# Mutating a nanobody against a CheW-like protein

The target is a CheW-like domain-containing protein from Alicyclobacillus ferrooxydans: MGKEQNGVTTAEQHIGVQVNNEHYAIPILDVHEIIRMLDITYVPDTRTSVLGVINLRGKTIPVMSLSERLGFSAEEYTPHTRIVVVACDEGEIGVIVDSVNEVLSFNDIQPSPENGKVEYLLGIGVKGNVLMSILDLKQLVSC

The starting binder is a nanobody of 113 residues: QVQLQESGGGLVQPGGSLRLSCAASGTDLGDNIIGWYRQAPGKERELVASIYRRGFTLYAESVEGRFTISRDNVKNTLYLQMNSLKPEDTAMYYCRDMDDDSWGQGTQVTVSS

A model of the two together, with the target as the first chain:
Amino acid sequence: MGKEQNGVTTAEQHIGVQVNNEHYAIPILDVHEIIRMLDITYVPDTRTSVLGVINLRGKTIPVMSLSERLGFSAEEYTPHTRIVVVACDEGEIGVIVDSVNEVLSFNDIQPSPENGKVEYLLGIGVKGNVLMSILDLKQLVSC
Amino acid sequence: QVQLQESGGGLVQPGGSLRLSCAASGTDLGDNIIGWYRQAPGKERELVASIYRRGFTLYAESVEGRFTISRDNVKNTLYLQMNSLKPEDTAMYYCRDMDDDSWGQGTQVTVSS
């Protein structure tokens, strides 16, 4: 059937996102909501790259910069900036990305190159001549 | 109990249009992530379009620009407008409530000259 890396197969579909001019993929069933940027209330948090909280339909949800989490500088927000909401056992967390693109069906999934202690990569999706890292957002946000 | 019922499929010539409907009961479509999937013979089901709770829509690259997903919360009905249909769009089309993993029975779309 489909090729598999770390439980991700070519039969599974992904959402393409862009961060710092790089393309990444997220398993589509990990995403609970996609919204425009909301005003962030900055609060102290010990989690890496958490900026503060947003109010989503009366719920206070922490929000993280994916750009900063991946080691890039903070970028200016644009009308394309989105918050991707994932569910954790203890609630929801939002992840800021530069844009959310199309649903992707990969032709192949390859192992990522050995690159140290990066545990949030599920594999490399191949679509035509384009390679995309497949991210485990739940691992990235430490849930 | 969530029930989803698709309709609107049929036989159409290439370049034609169809509008699929998915009537829902036992859930409020406005509170859930709902999508259209399709399954061609011998292939896995694939998501072609989804709509999130606050109206954000996603499309597979193969249908972007040709298909439009929409929702009528008063009628509790999901729609898929399919334009510029191609033979490769031939499939059984399913409505799915992605929050509780409920599926409809499907409606057949056949694009053939």
């Amino acid at each position: 059937m489909g090729k598999e890396q770390n439980g991700v197969t070519t039969a599974e579909q992904h959402i393409g996102v862009q961060v710092n001019n790089e393309h990444y993929a997220i398993p589509i069933l990990d995403v609970h909501e996609i919204i425009r940027m909301l005003d962030i209330t900055y609060v102290p948090d010990t989690r890496t790259s958490v900026l503060g909280v947003i109010n989503l339909r009366g719920k206070t949800i922490p929000v993280m910069s994916l750009s900063e989490r991946l080691g890039f500088s903070a970028e200016e927000y644009t009308p394309h900036t989105r918050i991707v909401v994932v569910a954790c056992d203890e609630g929801e967390i939002g992840v800021i990305v530069d844009s959310v693109n199309e649903v992707l069906s990969f032709n192949d999934i390859q192992p990522s190159p050995e690159n140290g202690k990066v545990e949030y990569l599920l594999g490399i999706g191949v679509k035509g001549n384009v390679l995309m890292s497949i991210l485990d957002l739940k691992q990235l946000v430490s849930c | 109990q969530v029930q989803l019922q698709e309709s609107g499929g049929g036989l159409v010539q290439p370049g034609g249009s169809l509008r699929l409907s998915c009537a829902a009961s036992g859930t409020d479509l406005g509170d859930n992530i709902i999508g259209w999937y399709r399954q061609a013979p011998g292939k896995e089901r694939e998501l072609v379009a989804s709509i999130y709770r606050r109206g954000f829509t996603l499309y597979a690259e193969s249908v972007e620009g040709r298909f439009t997903i929409s929702r009528d919360n008063v009628k509790n009905t999901l729609y898929l407008q399919m334009n510029s249909l191609k033979p490769e769009d031939t499939a059984m089309y399913y409505c799915r409530d992605m929050d509780d993993d409920s599926w409809g029975q499907g409606t057949q779309v056949t694009v053939s000259s």

The site lies mostly on the target's strands. It offers hydrophobic side chains such as I15, I28, V31, I34, V100 and V103, alongside polar ones such as Q13, H32, E33 and R82. The starting nanobody meets it mainly through CDR2, with help from CDR1 and the framework. Residues are numbered sequentially along each chain, not by an antibody scheme.

Every structure and binding outcome here is a prediction, with no affinity experiment behind it. Each step mutates the best design so far, called the parent, and is compared with it.

Step 1. The mutation is F to Y at position 56, in CDR2, where the phenylalanine rests against the target's I34, R82 and V100. Predicted affinity decreases, and the starting design remains the parent. The tyrosine keeps the same neighbors, and binder R54 even gains a contact with target L56, so the contacts do not explain the loss. Perhaps the added hydroxyl gives up water without finding a partner.

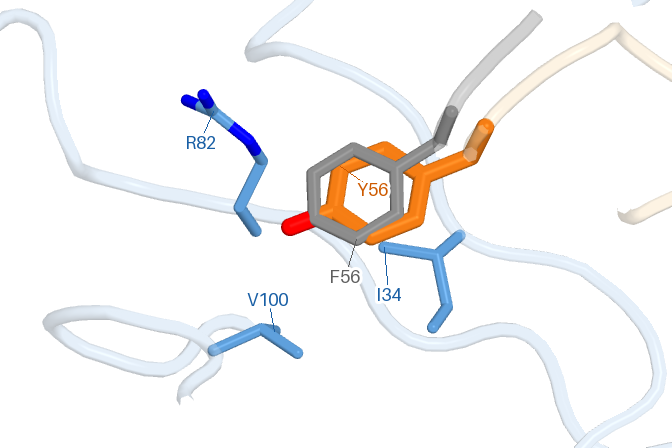
F to Y at position 56 beside target I34, R82 and V100, with the old side chain gray, the new one orange and the target's residues blue. These views use one predicted model apiece and draw its polar contacts as dashes; the text follows the consensus of the predictions, so the two can differ.

Step 2. F to Y at position 56 is paired with M to L at position 98, in CDR3. F56 lies against target I34, R82 and V100, while M98 only grazes target L29. Predicted affinity decreases sharply, and both mutations are dropped. The model finds no reliable placement for this nanobody. The comparison with step 1 suggests that the leucine adds to the damage in this background, though the methionine's faint contact does not show why.

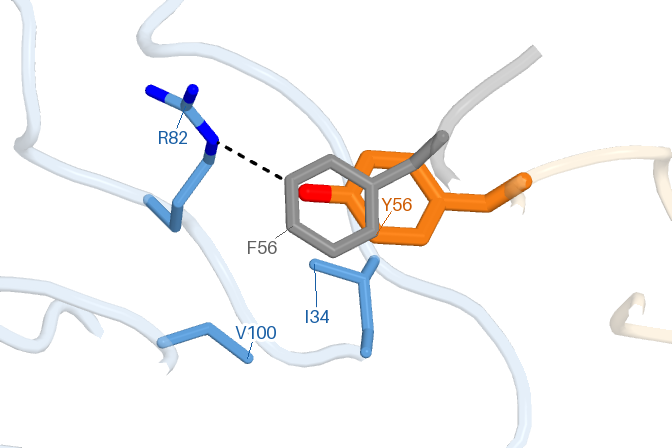
F to Y at position 56, with target I34, R82 and V100.

Step 3. D to S at position 31, in CDR1, joins F to Y at position 56 and M to L at position 98. D31 has no lasting contact with the target, and the other two start as in step 2. The result is a large decrease in predicted affinity, so the parent stays. No dependable complex emerges. Removing a charge that has no steady partner evidently does not rescue the other two mutations.

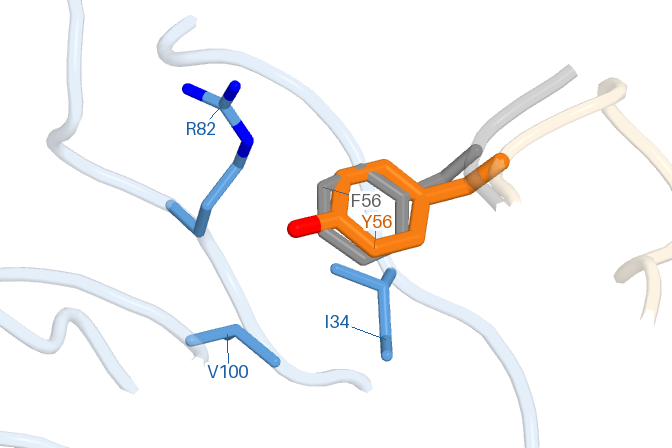
Target I34, R82 and V100 around the F to Y mutation at position 56.

Step 4. R to L at position 53 replaces a CDR2 arginine that hydrogen-bonds to the backbone of target H32. It also leans on target E33, making a salt bridge and a backbone hydrogen bond with it. Predicted affinity decreases steeply, and the arginine is kept. The variant's position on the target is uncertain. Leucine has neither a charge nor side-chain hydrogen-bond donors, so the likely cause is the loss of a polar anchor.

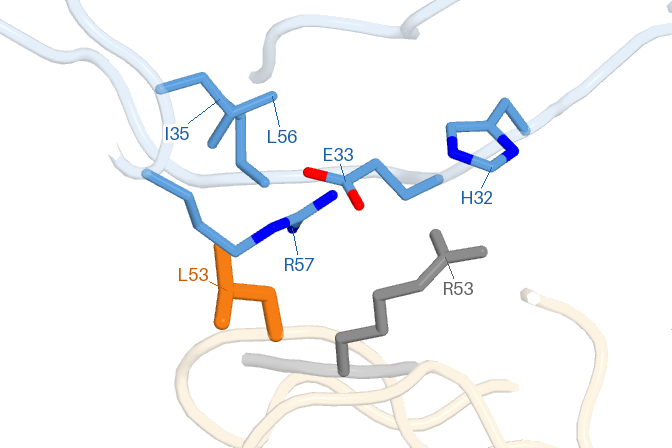
R to L at position 53, with target H32, E33, I35, L56 and R57.

Step 5. This step combines D to T at position 28, Y to F at position 52 and F to Y at position 56. Binder D28, in CDR1, has no steady partner; Y52, in CDR2, lies along target V31, H32, E33 and I34; and F56 touches target I34, R82 and V100. Predicted affinity increases, and all three mutations enter the new parent. The nanobody shifts, with F52 settling among target I15, I28, V31 and I34, and Y56 hydrogen-bonding to target R82. T28 stays out of steady contact. Binder R53 loses its salt bridge but gains another hydrogen bond to target H32, and framework Y37 meets target Q13. Plausibly, losing the hydroxyl lets ring 52 enter a hydrophobic patch, in a pose that gives Y56 the partner it lacks in step 1. This step alone cannot divide the credit.

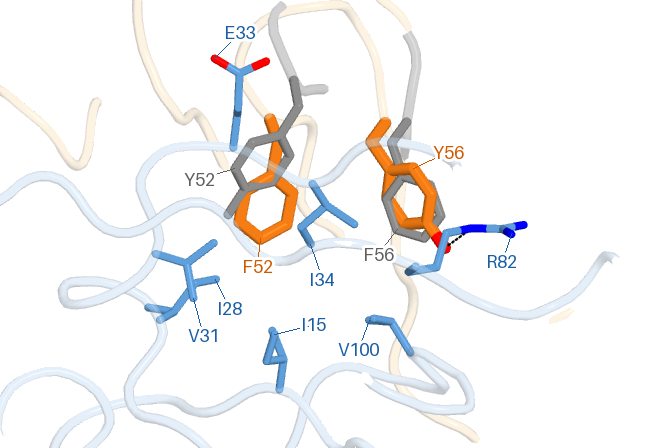
Y to F at position 52 and F to Y at position 56, with target I15, I28, V31, E33, I34, R82 and V100.

Step 6. L to V at position 58 shortens a CDR2 side chain that sits against target I15, V100, E102 and V103. There is a decrease in predicted affinity, and the leucine stays. Valine reaches only I15 and V103. Binder Y56 also loses its hold on target R82, and binder M98 leaves target I28. Valine is still hydrophobic but seems too short to fill this space and support the surrounding contacts.

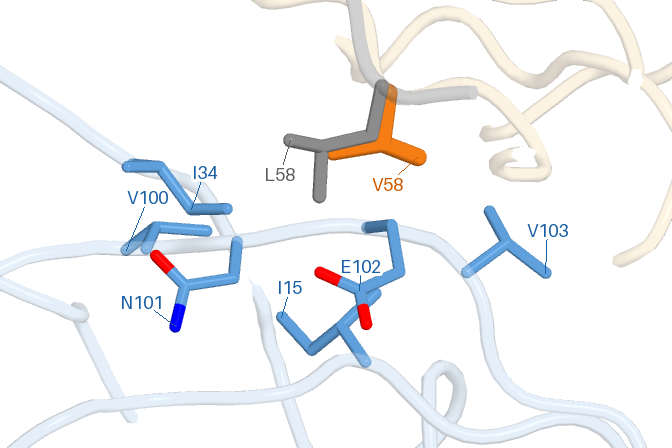
L to V at position 58, with target I15, I34 and V100 through V103.

Step 7. S to G at position 50 comes with L to Y at position 58, both in CDR2. The serine just brushes target V103, while the leucine covers target I15, V100, E102 and V103. Predicted affinity decreases greatly, leaving the parent unchanged. The model cannot place the variant with confidence. Tyrosine may be too bulky for the leucine's space, and glycine may loosen the backbone, but the two effects cannot be separated.

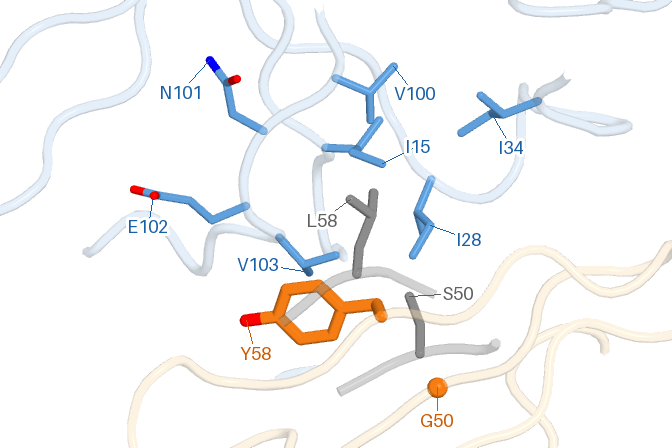
L to Y at position 58 and S to G at position 50, with target I15, I28, I34 and V100 through V103.

Step 8. The mutations are F to W at position 52, R to L at position 53 and D to E at position 101. F52 occupies the patch of target I15, I28, V31 and I34, R53 hydrogen-bonds to target H32, and D101, in CDR3, has no regular contact. Together they bring a large decrease in predicted affinity, and none is kept. There is no trustworthy pose to inspect. Step 4 makes the lost arginine a suspect, and tryptophan may also crowd the patch.

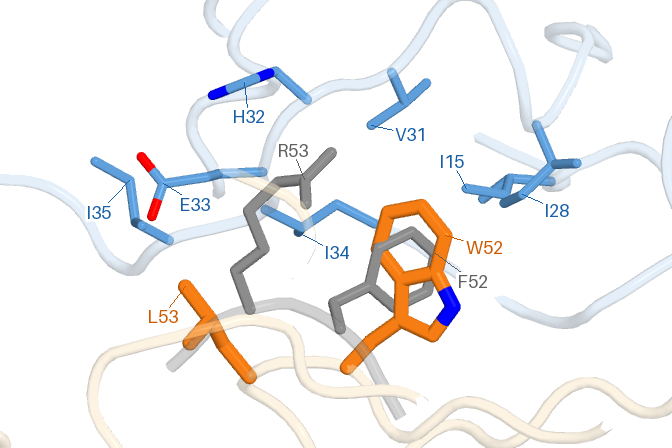
F to W at position 52 and R to L at position 53, with target I15, I28 and V31 through I35.

Step 9. CDR2 receives R to W at position 54, L to S at position 58 and Y to K at position 59. R54 touches the like-charged target R57, L58 rests on target I15, V100, E102 and V103, and Y59 pairs backbone to backbone with target V103. Predicted affinity decreases by a wide margin, so the parent holds. The binding mode is unresolved. Any relief from charge repulsion appears to be outweighed, possibly by putting a small polar serine on a hydrophobic surface.

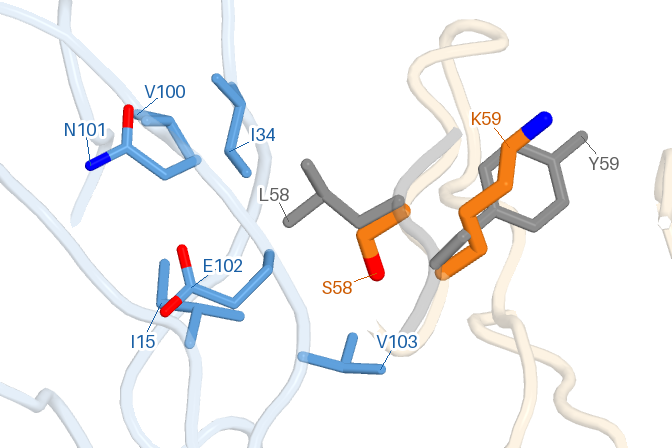
L to S at position 58 and Y to K at position 59, laid onto the parent's pose beside target I15, I34 and V100 through V103.

Step 10. L to F at position 58 is combined with D to Y at position 101. The leucine contacts target I15, V100, E102 and V103, and the aspartate has no stable partner. Predicted affinity decreases sharply, and the pair is discarded. The nanobody moves: F58 touches target N101, E102 and V103 but misses I15 and V100, while Y101 only skims target A11, E12 and L29. Binder R53 loses its bond to the backbone of target H32. The rigid ring probably fits poorly where the leucine sat, although Y101 may contribute to the shift.

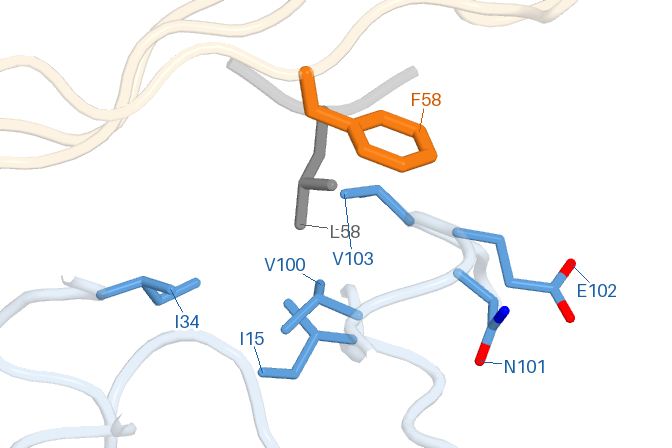
L to F at position 58, with target I15, I34 and V100 through V103.

Step 11. In CDR3, M to L at position 98 accompanies D to R at position 100. In this parent M98 leans on target I28, and D100 makes no steady contact. Predicted affinity increases, and both mutations carry forward. L98 keeps the I28 contact, R100 finds no lasting partner, and binder L58 now also touches target N101. The less flexible leucine may suit this pose better than it suits the background of steps 2 and 3, or the charge reversal may help from a distance. The contacts do not settle which.

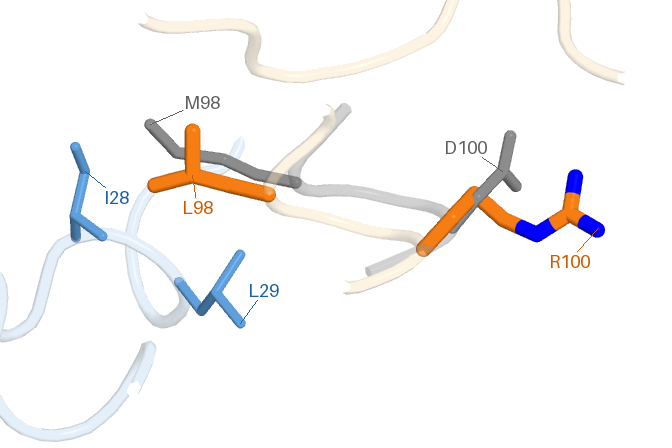
M to L at position 98 and D to R at position 100, with target I28 and L29.

Step 12. F to Y at position 52 restores the original hydroxyl to a ring that now touches target I28, V31 and I34. A large decrease in predicted affinity follows, and the phenylalanine stays. The tyrosine returns to target V31, H32, E33 and I34, and the pose shifts, reviving starting contacts such as binder I33 on target H32. This single mutation isolates position 52 and supports the idea that the hydrophobic patch disfavors a hydroxyl.

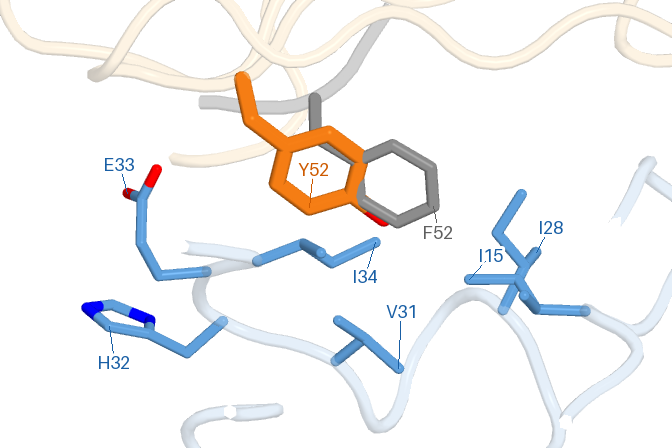
F to Y at position 52, with target I15, I28 and V31 through I34.

Step 13. I to V at position 33, in CDR1, is made together with L to F at position 58. I33 rests on target I28, and L58 spans target I15 and V100 through V103. Predicted affinity decreases strongly, and neither mutation is retained. No convincing pose is found. Phenylalanine at 58 is shared with step 10, which points to a poor fit for the ring, though trimming I33 could also cost packing.

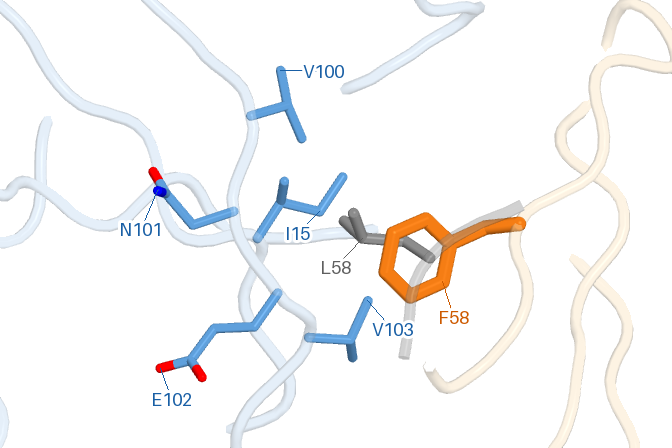
L to F at position 58, with target I15 and V100 through V103.

Step 14. I to G at position 34 removes a side chain from the binder's CDR1 that has no steady contact with the target. Predicted affinity increases, and this variant becomes the parent. The glycine makes no steady contact either, so the interface offers no explanation. One possibility is that extra backbone freedom helps the neighboring binder residues settle.

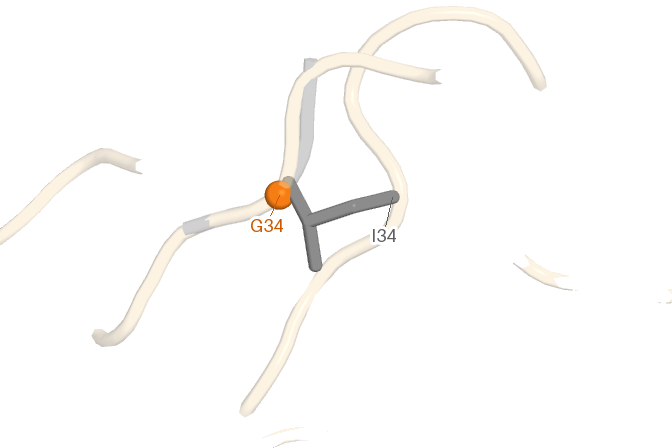
I to G at binder position 34, with no target residue near enough to draw.

Step 15. S to G at position 50 and L to G at position 58 strip two CDR2 side chains. The serine lightly touches target I28 and V103, and the leucine covers target I15 and V100 through V103. Predicted affinity decreases steeply, so the parent is retained. The model gives no reliable complex. Losing the leucine's broad packing is a likely cause, consistent with step 6, although the glycine at 50 may share the blame.

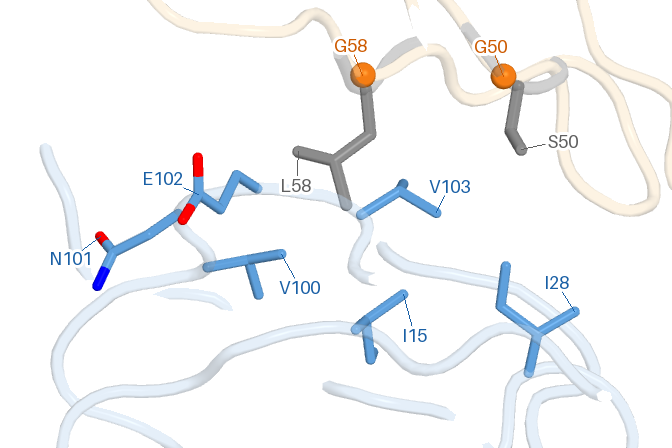
L to G at position 58 and S to G at position 50, with target I15, I28 and V100 through V103.

The best design is the one from step 14, with predicted affinity far above the start and a confidently modelled interface: QVQLQESGGGLVQPGGSLRLSCAASGTTLGDNIGGWYRQAPGKERELVASIFRRGYTLYAESVEGRFTISRDNVKNTLYLQMNSLKPEDTAMYYCRDLDRDSWGQGTQVTVSS

It carries T28, F52 and Y56 from step 5, L98 and R100 from step 11, and G34 from step 14.

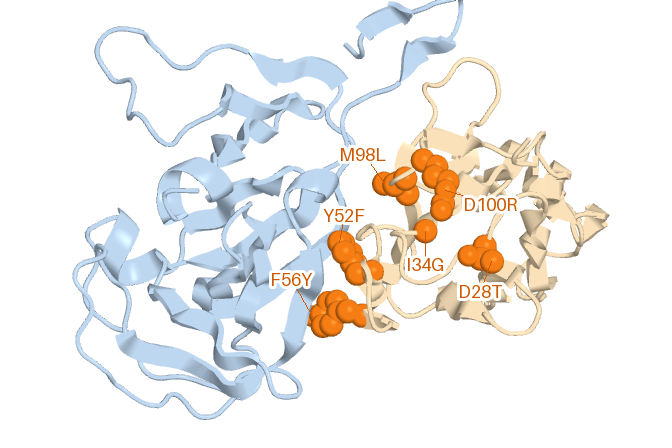
The whole final complex, with the target pale blue, the binder pale orange and the side chains that differ from the start as orange spheres.

For this target, the predictions favor an interface carried by CDR2, with closely fitted hydrophobic side chains. Position 52 does best with phenylalanine against target I15, I28, V31 and I34. Position 58 does best with leucine across target I15 and V100 through V103. Every variant that replaces it fares worse, though only valine is tested alone.

Around that core, the predictions favor arginine at 53, hydrogen-bonding to target H32. Tyrosine at 56 bonds to target R82 in the pose seen with F52, but lowers predicted affinity when added alone to the start. The backbones of binder Y59 and L47 bond to target V103 and S105 respectively, while binder I33 and L98 cover target I28. Glycine at binder position 34 is also favored, for reasons the contacts leave open. The changes the predictions argue against are a hydroxyl on ring 52, leucine in place of R53, and a smaller or aromatic side chain at 58.